Mutational analysis of a nanobody modelled against ribosomal protein bL21

The target is bL21, a protein of the large ribosomal subunit, here from Bacillota. Its sequence is: MYAVIVTGGKQFKVSEGDELEVEKLDAQVGDKVEIQYILKVDGEGMSTQTGVVTAEVLEHGKGDKIVVFKYKAKKNERRKNGHRQPFTRIRITSIA

The site centres on a strand of the target, with neighbouring loops, and is approached by a 121-residue nanobody that starts from this sequence: QVQLVESGGGSVQAGGSLRLSCAASGYTYSIDRMAWFRQAPGKGDERVAVIKRSDGSTNYADSVKGRFTISQDNAKNTVYLQMNSLKPEDTALYYCASLRLIEDYVYKLNWGQGTQVTVSS

This is the structural model for those sequences.
């Protein structure tokens, strides 16, 4: 059994007990959140009724930063670019 | 901040009824929905009923449909859970939660400490 949720403009296929990183949520570590799913699939098929996934906020962080140096002209050109996307790690505790 | 205080729990024999109340205070304007959850010994949380504050629409867990009714008095910032035809399997810590929308389709829960309901045979 799984559900498909949308948060931060992305879809996630989730089951109970899954941990995943989503776009940062306005919540504190230890908070519970509800996320409406767009569909649920189980042994009986797809559900179109309104339903929710419950999750616990585990941590907030930023994604890995990749630093690349390039040298150009007659000497090395250096380019440094770091983009770190804030994220929230959640654990799915139930699908209803 | 929203503070939630539950009341009305207690012991009752199977077939009996109880009415739970949950009073909300603080930043109640941030509340989009109110819900009742329960946690039975050794089990996870179950959302038994939810009510949308703006229009009063409701949804219930299958395990309680036809027996439990959620209602609201928005002037008092209070929600109720009328529990009828109680069964021993309804024994649980019942707690209310306020749900604040934090992004499309995602709600942050805030909940009270709960009130114990015990149903004996």
């Amino acid at each position: 059994m799984y559900a498909v949720i949308v948060t931060g403009g992305k879809q996630f296929k989730v089951s109970e007990g899954d941990e995943l990183e989503v776009e940062k949520l306005d919540a504190q570590v230890g908070d519970k959140v509800e996320i409406q799913y767009i569909l649920k699939v189980d042994g009986e098929g797809m559900s179109t009724q309104t339903g929710v996934v419950t999750a616990e906020v585990l941590e907030h962080g930023k994604g890995d930063k990749i630093v690349v140096f390039k040298y150009k002209a007659k000497k090395n050109e250096r380019r440094k670019n770091g983009h770190r996307q804030p994220f929230t790690r959640i654990r799915i505790t139930s699908i209803a | 901040q929203v503070q939630l205080v539950e009341s009305g729990g207690g012991s009752v024999q199977a077939g009996g009824s109880l009415r739970l109340s949950c009073a909300a205070s603080g930043y109640t304007y941030s509340i989009d929905r109110m819900a009742w959850f329960r946690q039975a010994p050794g089990k996870g949380d179950e959302r038994v009923a939810v009510i949308k504050r703006s229009d009063g629409s409701t949804n219930y867990a299958d395990s309680v449909k036809g027996r439990f009714t959620i209602s609201q008095d928005n002037a008092k910032n209070t929600v109720y859970l009328q529990m009828n035809s109680l069964k021993p399997e309804d024994t649980a810590l019942y707690y209310c939660a306020s749900l604040r929308l934090i992004e499309d389709y995602v709600y942050k829960l805030n909940w009270g400490q709960g009130t114990q309901v015990t149903v004996s045979s």

Residues are numbered sequentially along each chain, without an antibody numbering scheme. The binder's CDR3 runs alongside target residues Asp31 to Gln36 and reaches the loops around Gly8 and Asp26. All structures and outcomes come from computational prediction and may not reflect real binding. Each mutant is made from, and compared with, the best design so far, called the parent.

In R33L/E103L, the binder loses Arg33 of CDR1, which grazes target Gln36, and Glu103 of CDR3, which hydrogen bonds to target Thr7 and the Gly8 backbone and rests on Leu25. Compared with the parent, the pair produces looser predicted binding. No reliable pose emerges. Leucine's side chain cannot accept hydrogen bonds, making position 103 a plausible cause, although the mutations are not separated.

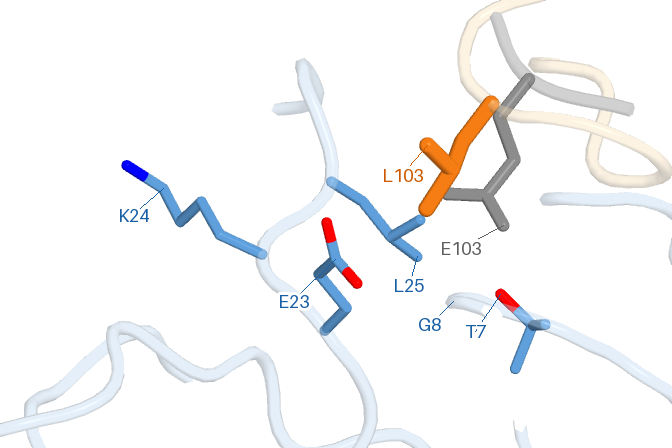
E103L near target Thr7, Gly8 and Leu25, with the old side chain in gray, the new in orange and target residues in blue. Throughout, dashed lines are the polar contacts of just the one model drawn; only those that persist from model to model count as bonds in the text.

Y107D/K108P alters the CDR3 strand, where Tyr107 pairs its backbone with target Glu34, and Lys108 lies against Ala27 and forms a salt bridge with Asp31. The change is predicted to reduce affinity greatly. The complex cannot be modelled with confidence. Aspartate brings negative charge to an acidic surface, while proline removes the salt-bridging group and fits strands poorly; either could be responsible.

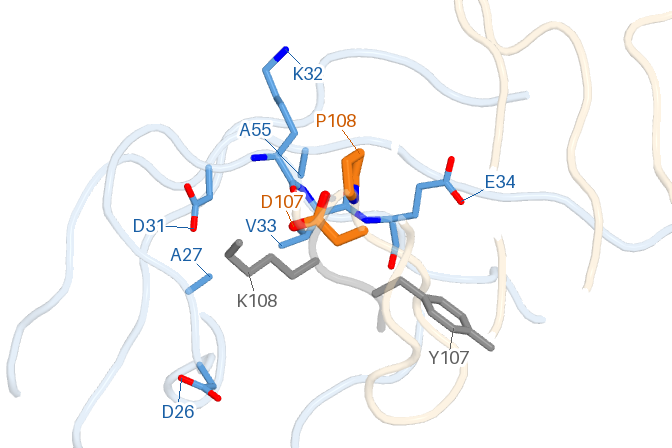
Y107D/K108P overlaid on the parent's pose, near target Ala27, Asp31 and Glu34.

R33K/I102L exchanges Arg33, at the fringe of target Gln36, and CDR3 Ile102, which sits on target Leu25 and Asp26. These mutations render the binder more potent in the prediction, and the mutant becomes the parent. Lys33 has no persistent contact and Leu102 touches Asp26 alone. Both retain the chemistry of the old residue, and the contacts do not explain the gain.

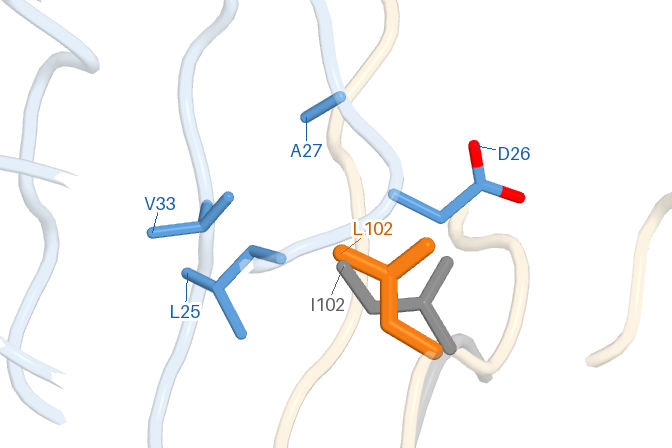
I102L beside target Leu25 and Asp26.

L102T/E103I replaces the binder's leucine on target Asp26 and the glutamate bonded to Thr7 and Gly8. The mutant should bind far less avidly than the parent. Its placement on the target is uncertain. Threonine offers less hydrophobic surface, and isoleucine, like leucine before it, cannot reproduce the glutamate's hydrogen bonds, so both may contribute.

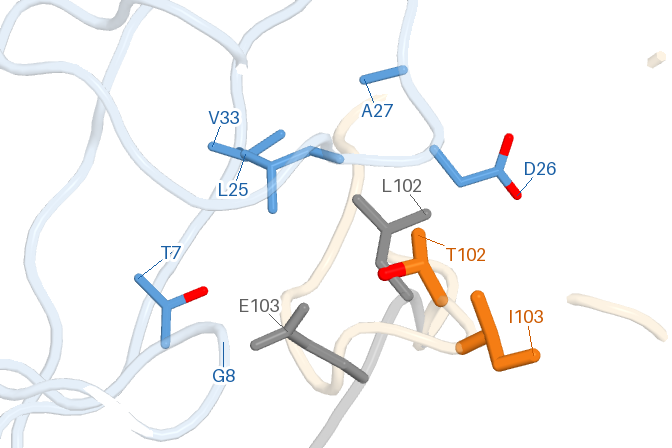
L102T/E103I near target Thr7, Gly8, Leu25 and Asp26.

N59S/L99V shortens two peripheral binder residues: Asn59 of CDR2 brushes target Thr50, and Leu99 of CDR3 brushes Glu34. The variant is expected to leave the binder much less able to bind. No convincing complex is obtained. Such faint contacts hardly account for this, and an effect on the shape of the binder's own loops is possible.

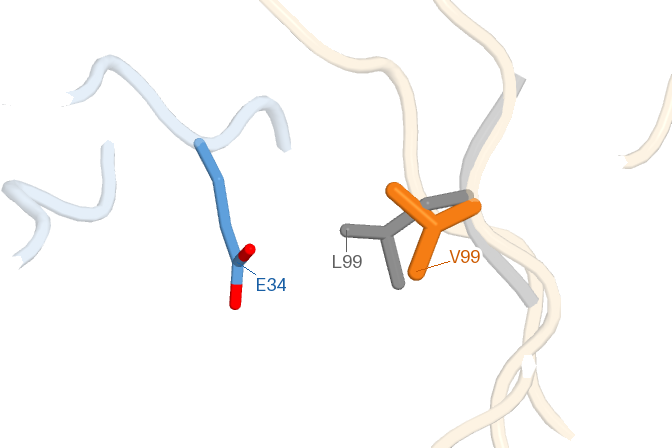
L99V beside target Glu34.

R100Q/L102W/Y105W changes three CDR3 residues. Arg100 holds target Asp26 by a salt bridge and a hydrogen bond to its backbone, Leu102 rests on the same residue, and Tyr105 lies on Gln36 and pairs with its backbone. If tested, this mutant should come out far behind the parent. The model finds no dependable pose. Glutamine removes the charge facing Asp26, and the tryptophans may be too bulky.

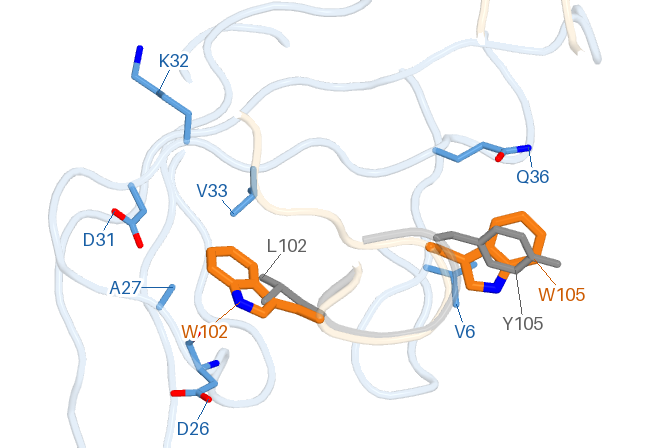
L102W/Y105W near target Val6, Asp26 and Gln36.

R100G/L109N removes the binder's arginine at target Asp26 together with CDR3 Leu109, which pairs with the Lys32 backbone and covers Lys32, Val33 and Glu34. Predicted binding is much looser than the parent's. Again the pose is unresolved. Glycine forfeits the salt bridge and loosens the loop, while asparagine probably makes a poor partner for the nonpolar surface along the target strand.

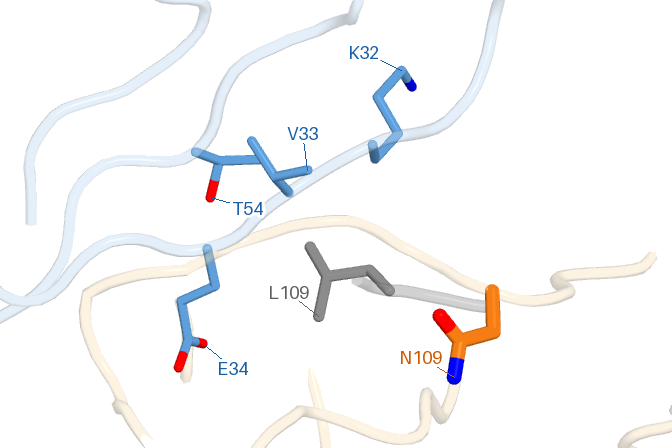
L109N overlaid on the parent's pose, near target Lys32, Val33 and Glu34.

L101Q/L109I combines a change at CDR3 Leu101, which has no lasting target contact, with an isomer of the leucine covering target Lys32 to Glu34. The variant is predicted to enhance affinity and is carried forward. Gln101 stays clear of the target, and Ile109 keeps the leucine's contacts. Elsewhere, binder Asp45 regains a salt bridge with target Lys32, and Tyr105 meets Val6. Isoleucine's preference for strands may steady the pairing, or glutamine may suit an exposed position better.

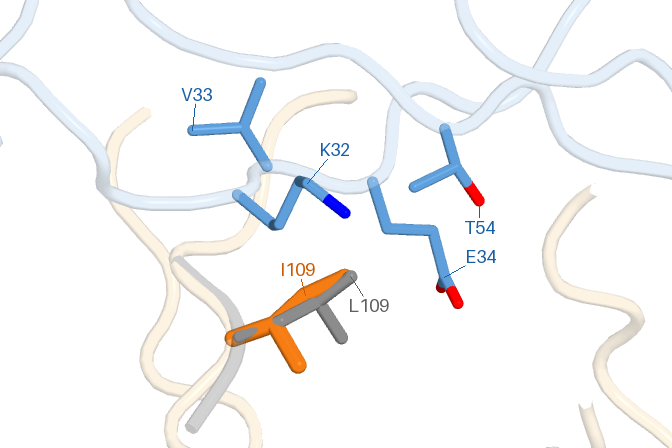
L109I against target Lys32, Val33 and Glu34.

S30I/D32A/D104P alters binder Ser30 and Asp32 in CDR1, neither in steady contact, and Asp104 in CDR3, which only skims target Gln36. Together they render the binder more potent, as modelled, and give the new parent. None of the new residues engages the target consistently, but Leu99 now settles on target Glu34 and Lys108 on Ala27. The benefit is probably indirect: proline may stiffen the CDR3 turn, and losing two aspartates may ease repulsion from an acidic site.

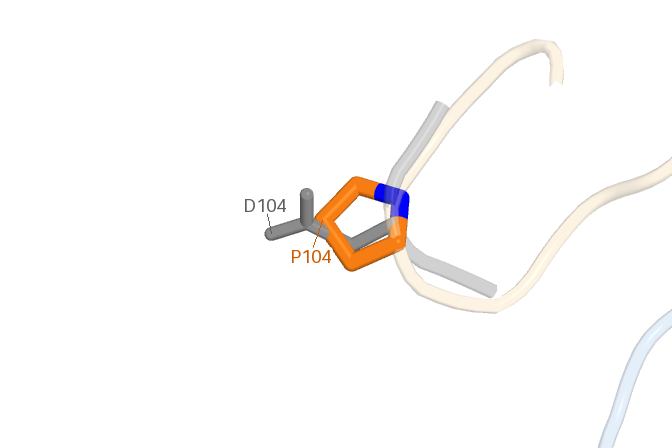
D104P, with no target residue near enough to be drawn.

L99F/V106I/I109P changes binder Leu99 on target Glu34, Val106 on Ile35, and Ile109, which spans Lys32 to Glu34. The mutant should bind less avidly than the parent. Phe99 stays on Glu34 and Ile106 extends to Leu25 and Val33, but Pro109 touches only Lys32 and loses the backbone pairing. Binder Arg100, Lys108 and Trp111 also give up contacts, although Glu103 reaches target Leu25. Proline has no amide hydrogen to donate, so fraying at this end of the strand may outweigh the added packing.

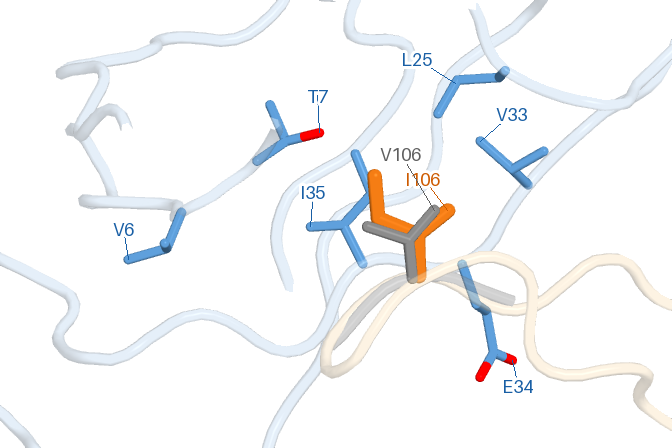
V106I near target Leu25, Val33 and Ile35.

L99Y/L102R/E103I replaces the binder's leucines on target Glu34 and on Leu25 and Asp26, along with the glutamate at Thr7 and Gly8. The binder is expected to be far less able to bind. No trustworthy arrangement results. The glutamate's hydrogen bonds are again unavailable, and larger, more polar side chains may fit the leucine positions poorly.

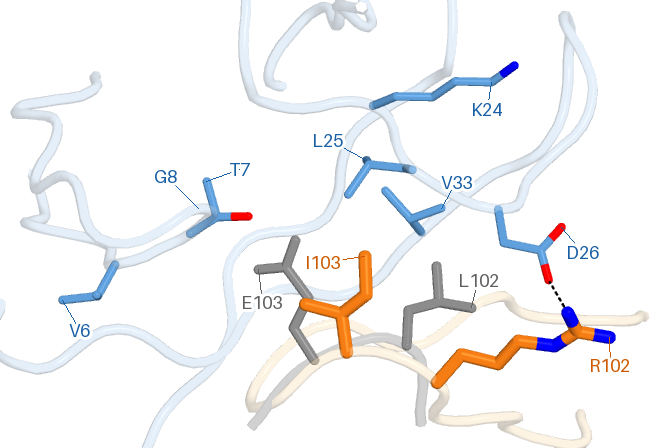
L102R/E103I near target Thr7, Gly8, Leu25 and Asp26.

Y105L/Y107W exchanges the tyrosines of the CDR3 strand. Tyr105 contacts target Val6 and Gln36, and the two pair with the backbones of Gln36 and Glu34 respectively. If tested, the mutant should fall behind the parent. The backbone bonds survive and Leu105 still touches Gln36, but it misses Val6, while Trp107 adds nothing. The shorter reach at 105 is a plausible explanation.

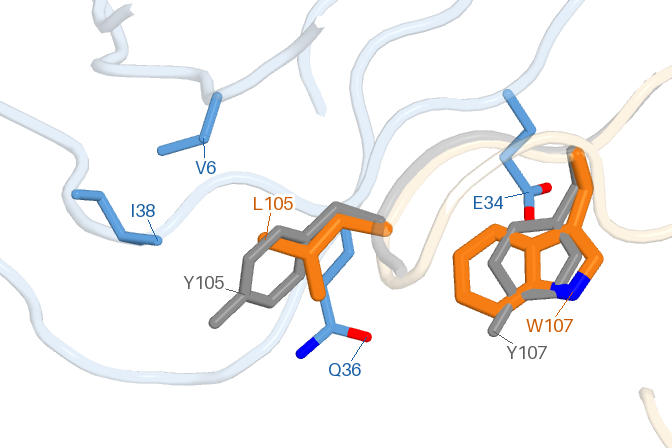
Y105L/Y107W near target Val6, Glu34 and Gln36.

L99R/I109V puts a positive charge in place of the binder's leucine on target Glu34 and trims the isoleucine lying over Lys32 to Glu34. The combination produces much looser binding in the prediction. No pose is well supported, despite the apparent charge match with Glu34. Arginine may not fit at the base of CDR3, or valine may cover too little of the strand.

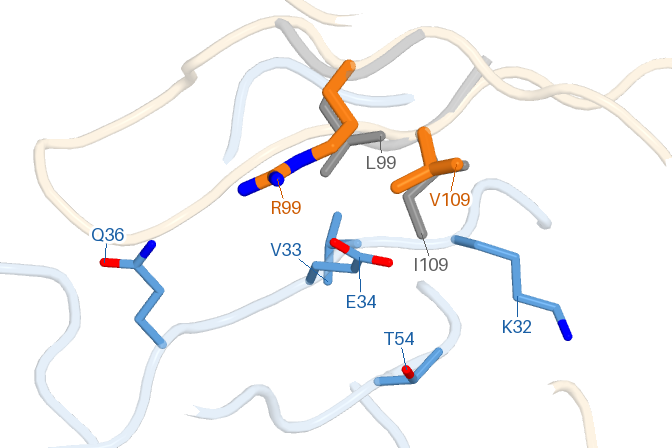
L99R/I109V near target Lys32, Val33 and Glu34.

L102T/Y105H makes two binder residues smaller and more polar: the leucine on target Leu25 and Asp26, and the tyrosine on Val6 and Gln36. A large reduction in affinity is predicted. His105 keeps its hold on Gln36 and adds a hydrogen bond there, but leaves Val6, and Thr102 leaves Leu25. Binder Arg100 loses its bond to the Asp26 backbone, and Glu103 its packing against Thr7. The new polar contact apparently cannot repay the lost hydrophobic cover.

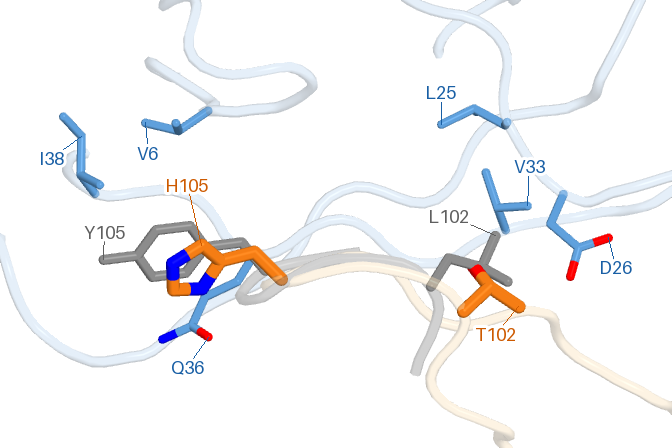
L102T/Y105H near target Val6, Leu25, Asp26 and Gln36.

L102R/I109Y enlarges the binder's aliphatic residues over target Leu25 and Asp26 and over Lys32 to Glu34. This renders the binder far less potent, according to the model. Its position on the target is left undetermined. Arginine at 102 again brings no evident benefit from nearby Asp26, and tyrosine may be too large for 109.

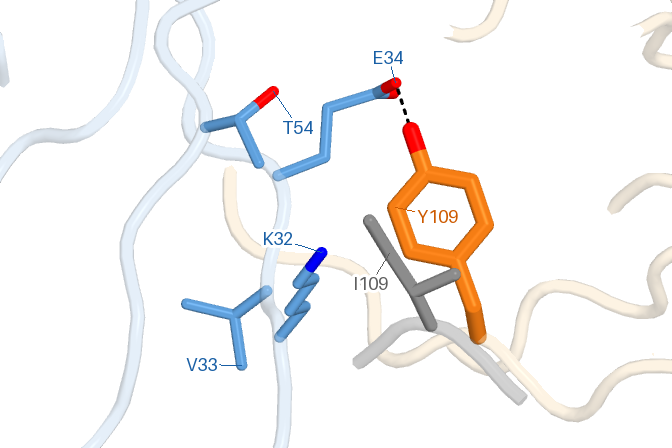
I109Y beside target Lys32, Val33 and Glu34.

L99F/R100Y introduces aromatic rings at binder Leu99, on target Glu34, and Arg100, the partner of Asp26. The mutant should bind much less avidly than the parent. Phe99 remains on Glu34, but Tyr100 makes no stable contact, and framework Arg47 and Trp111 part from target Val52 and Lys32. Loss of the salt bridge is a likely factor. Trp111 also withdrew in the earlier Phe99 mutant, so that ring may disturb the framework's approach.

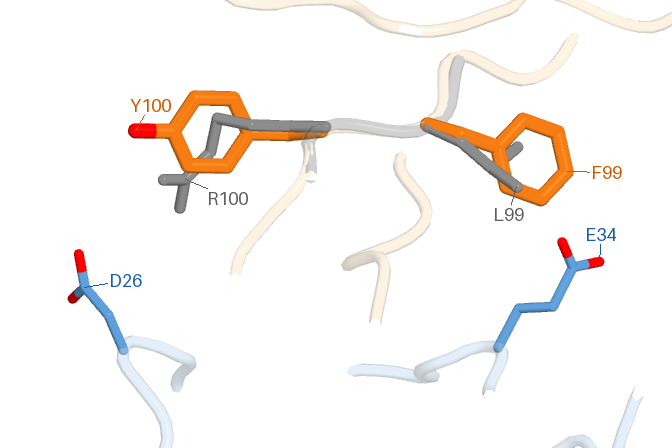
L99F/R100Y near target Asp26 and Glu34.

Y105P/Y107F alters the binder tyrosine lying on target Val6 and paired with Gln36, and the one paired with Glu34. The variant is thought likely to leave the binder much less able to bind. Pro105 touches Val6 but loses Gln36, while Phe107 keeps its backbone bond and gains packing on Glu34. Binder Asp45, Asn59 and Val106 find new contacts, yet Arg100 and Glu103 lose their bonds to the backbones of target Asp26 and Gly8. Proline probably interrupts the strand pairing and shifts the adjoining loop.

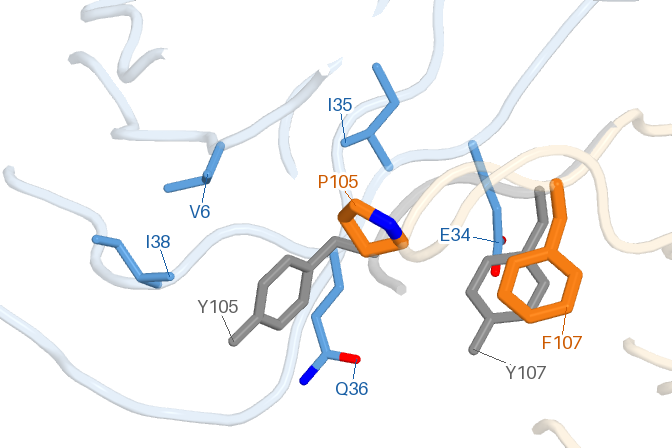
Y105P/Y107F near target Val6, Glu34 and Gln36.

L102F/I109L places a ring where binder Leu102 meets target Leu25 and Asp26, and restores leucine over Lys32 to Glu34. If tested, it should finish well behind the parent. Leu109 keeps the isoleucine's contacts, and Phe102 extends to target Ala27, which binder Lys108 no longer touches. The ring may crowd out the lysine, and the reversion may undo an earlier gain, but the contacts scarcely explain so large a drop.

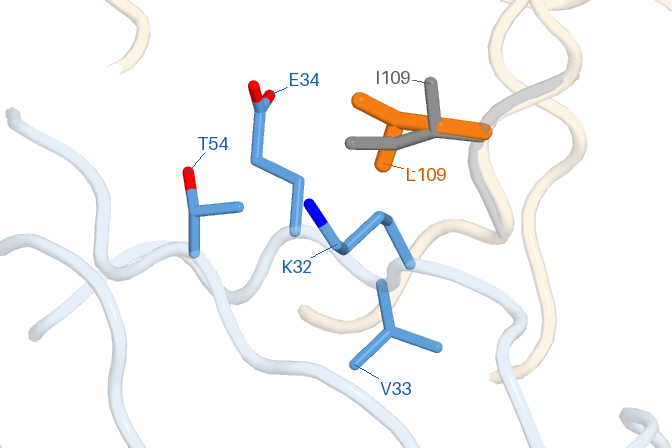
I109L against target Lys32, Val33 and Glu34.

L99W/E103D/Y105F changes the binder's leucine on target Glu34, its glutamate at Thr7 and Gly8, and its tyrosine on Val6 and Gln36. Compared with the parent, it produces far looser predicted binding. Asp103 still bonds to Thr7 but misses Gly8. Phe105 keeps Val6 and the backbone pairing, while Tyr107 takes over the packing on Gln36. Trp99 hydrogen bonds to Glu34, but binder Arg47 loses its salt bridge there and its contact with Val52, and Ile109 leaves Val33. Tryptophan may displace the arginine, and aspartate seems too short to span its site.

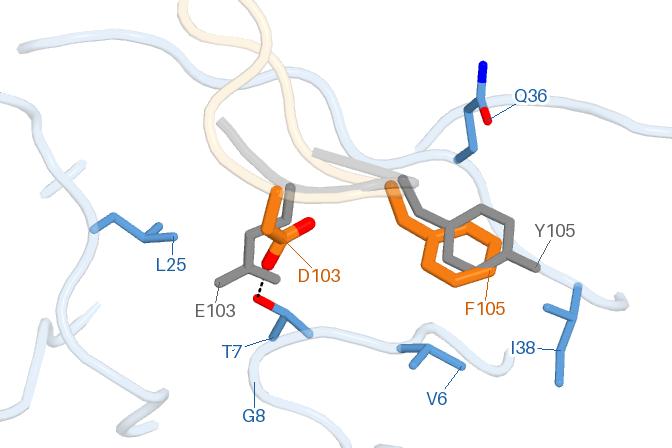
E103D/Y105F near target Val6, Thr7, Gly8 and Gln36.

The best design is therefore the parent established by S30I/D32A/D104P, which also carries R33K/I102L and L101Q/L109I. It is predicted to bind far better than the starting nanobody, with a moderately confident interface in which binder Lys33 now forms a salt bridge with target Glu34. Its sequence is: QVQLVESGGGSVQAGGSLRLSCAASGYTYIIAKMAWFRQAPGKGDERVAVIKRSDGSTNYADSVKGRFTISQDNAKNTVYLQMNSLKPEDTALYYCASLRQLEPYVYKINWGQGTQVTVSS

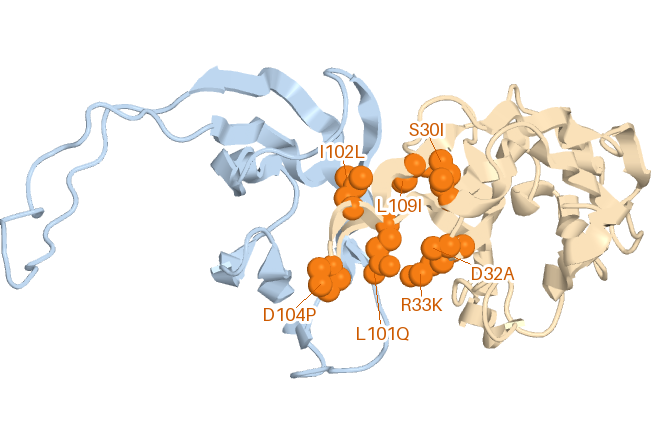
The complete complex, with the target in pale blue, the binder in pale orange and side chains that differ from the start as orange spheres.

Because every mutant combines changes, preferences at single positions remain inferences. The predictions favor a CDR3 strand whose residues 105, 107 and 109 pair with the backbone of target Gln36, Glu34 and Lys32. They favor tyrosine at 105, reaching Val6, and medium aliphatic side chains at 99, 102, 106 and 109, with leucine at 102 and isoleucine at 109. Around this core, the target's acidic residues are met by positive charges: Arg100 for Asp26, Lys108 for Asp31, and Arg47 and Lys33 for Glu34. Position 103 appears to need the length and hydrogen bonding of glutamate to engage both Thr7 and Gly8.

The predictions disfavor proline within the paired strand, although it is accommodated just before it at 104. They also disfavor removing Arg100 or Glu103, and placing aromatic, charged or smaller residues at 99, 102 or 109. Extra contacts do not appear to compensate for disturbing the existing ones, and the modelled gains come from conservative exchanges at the interface and changes just outside it.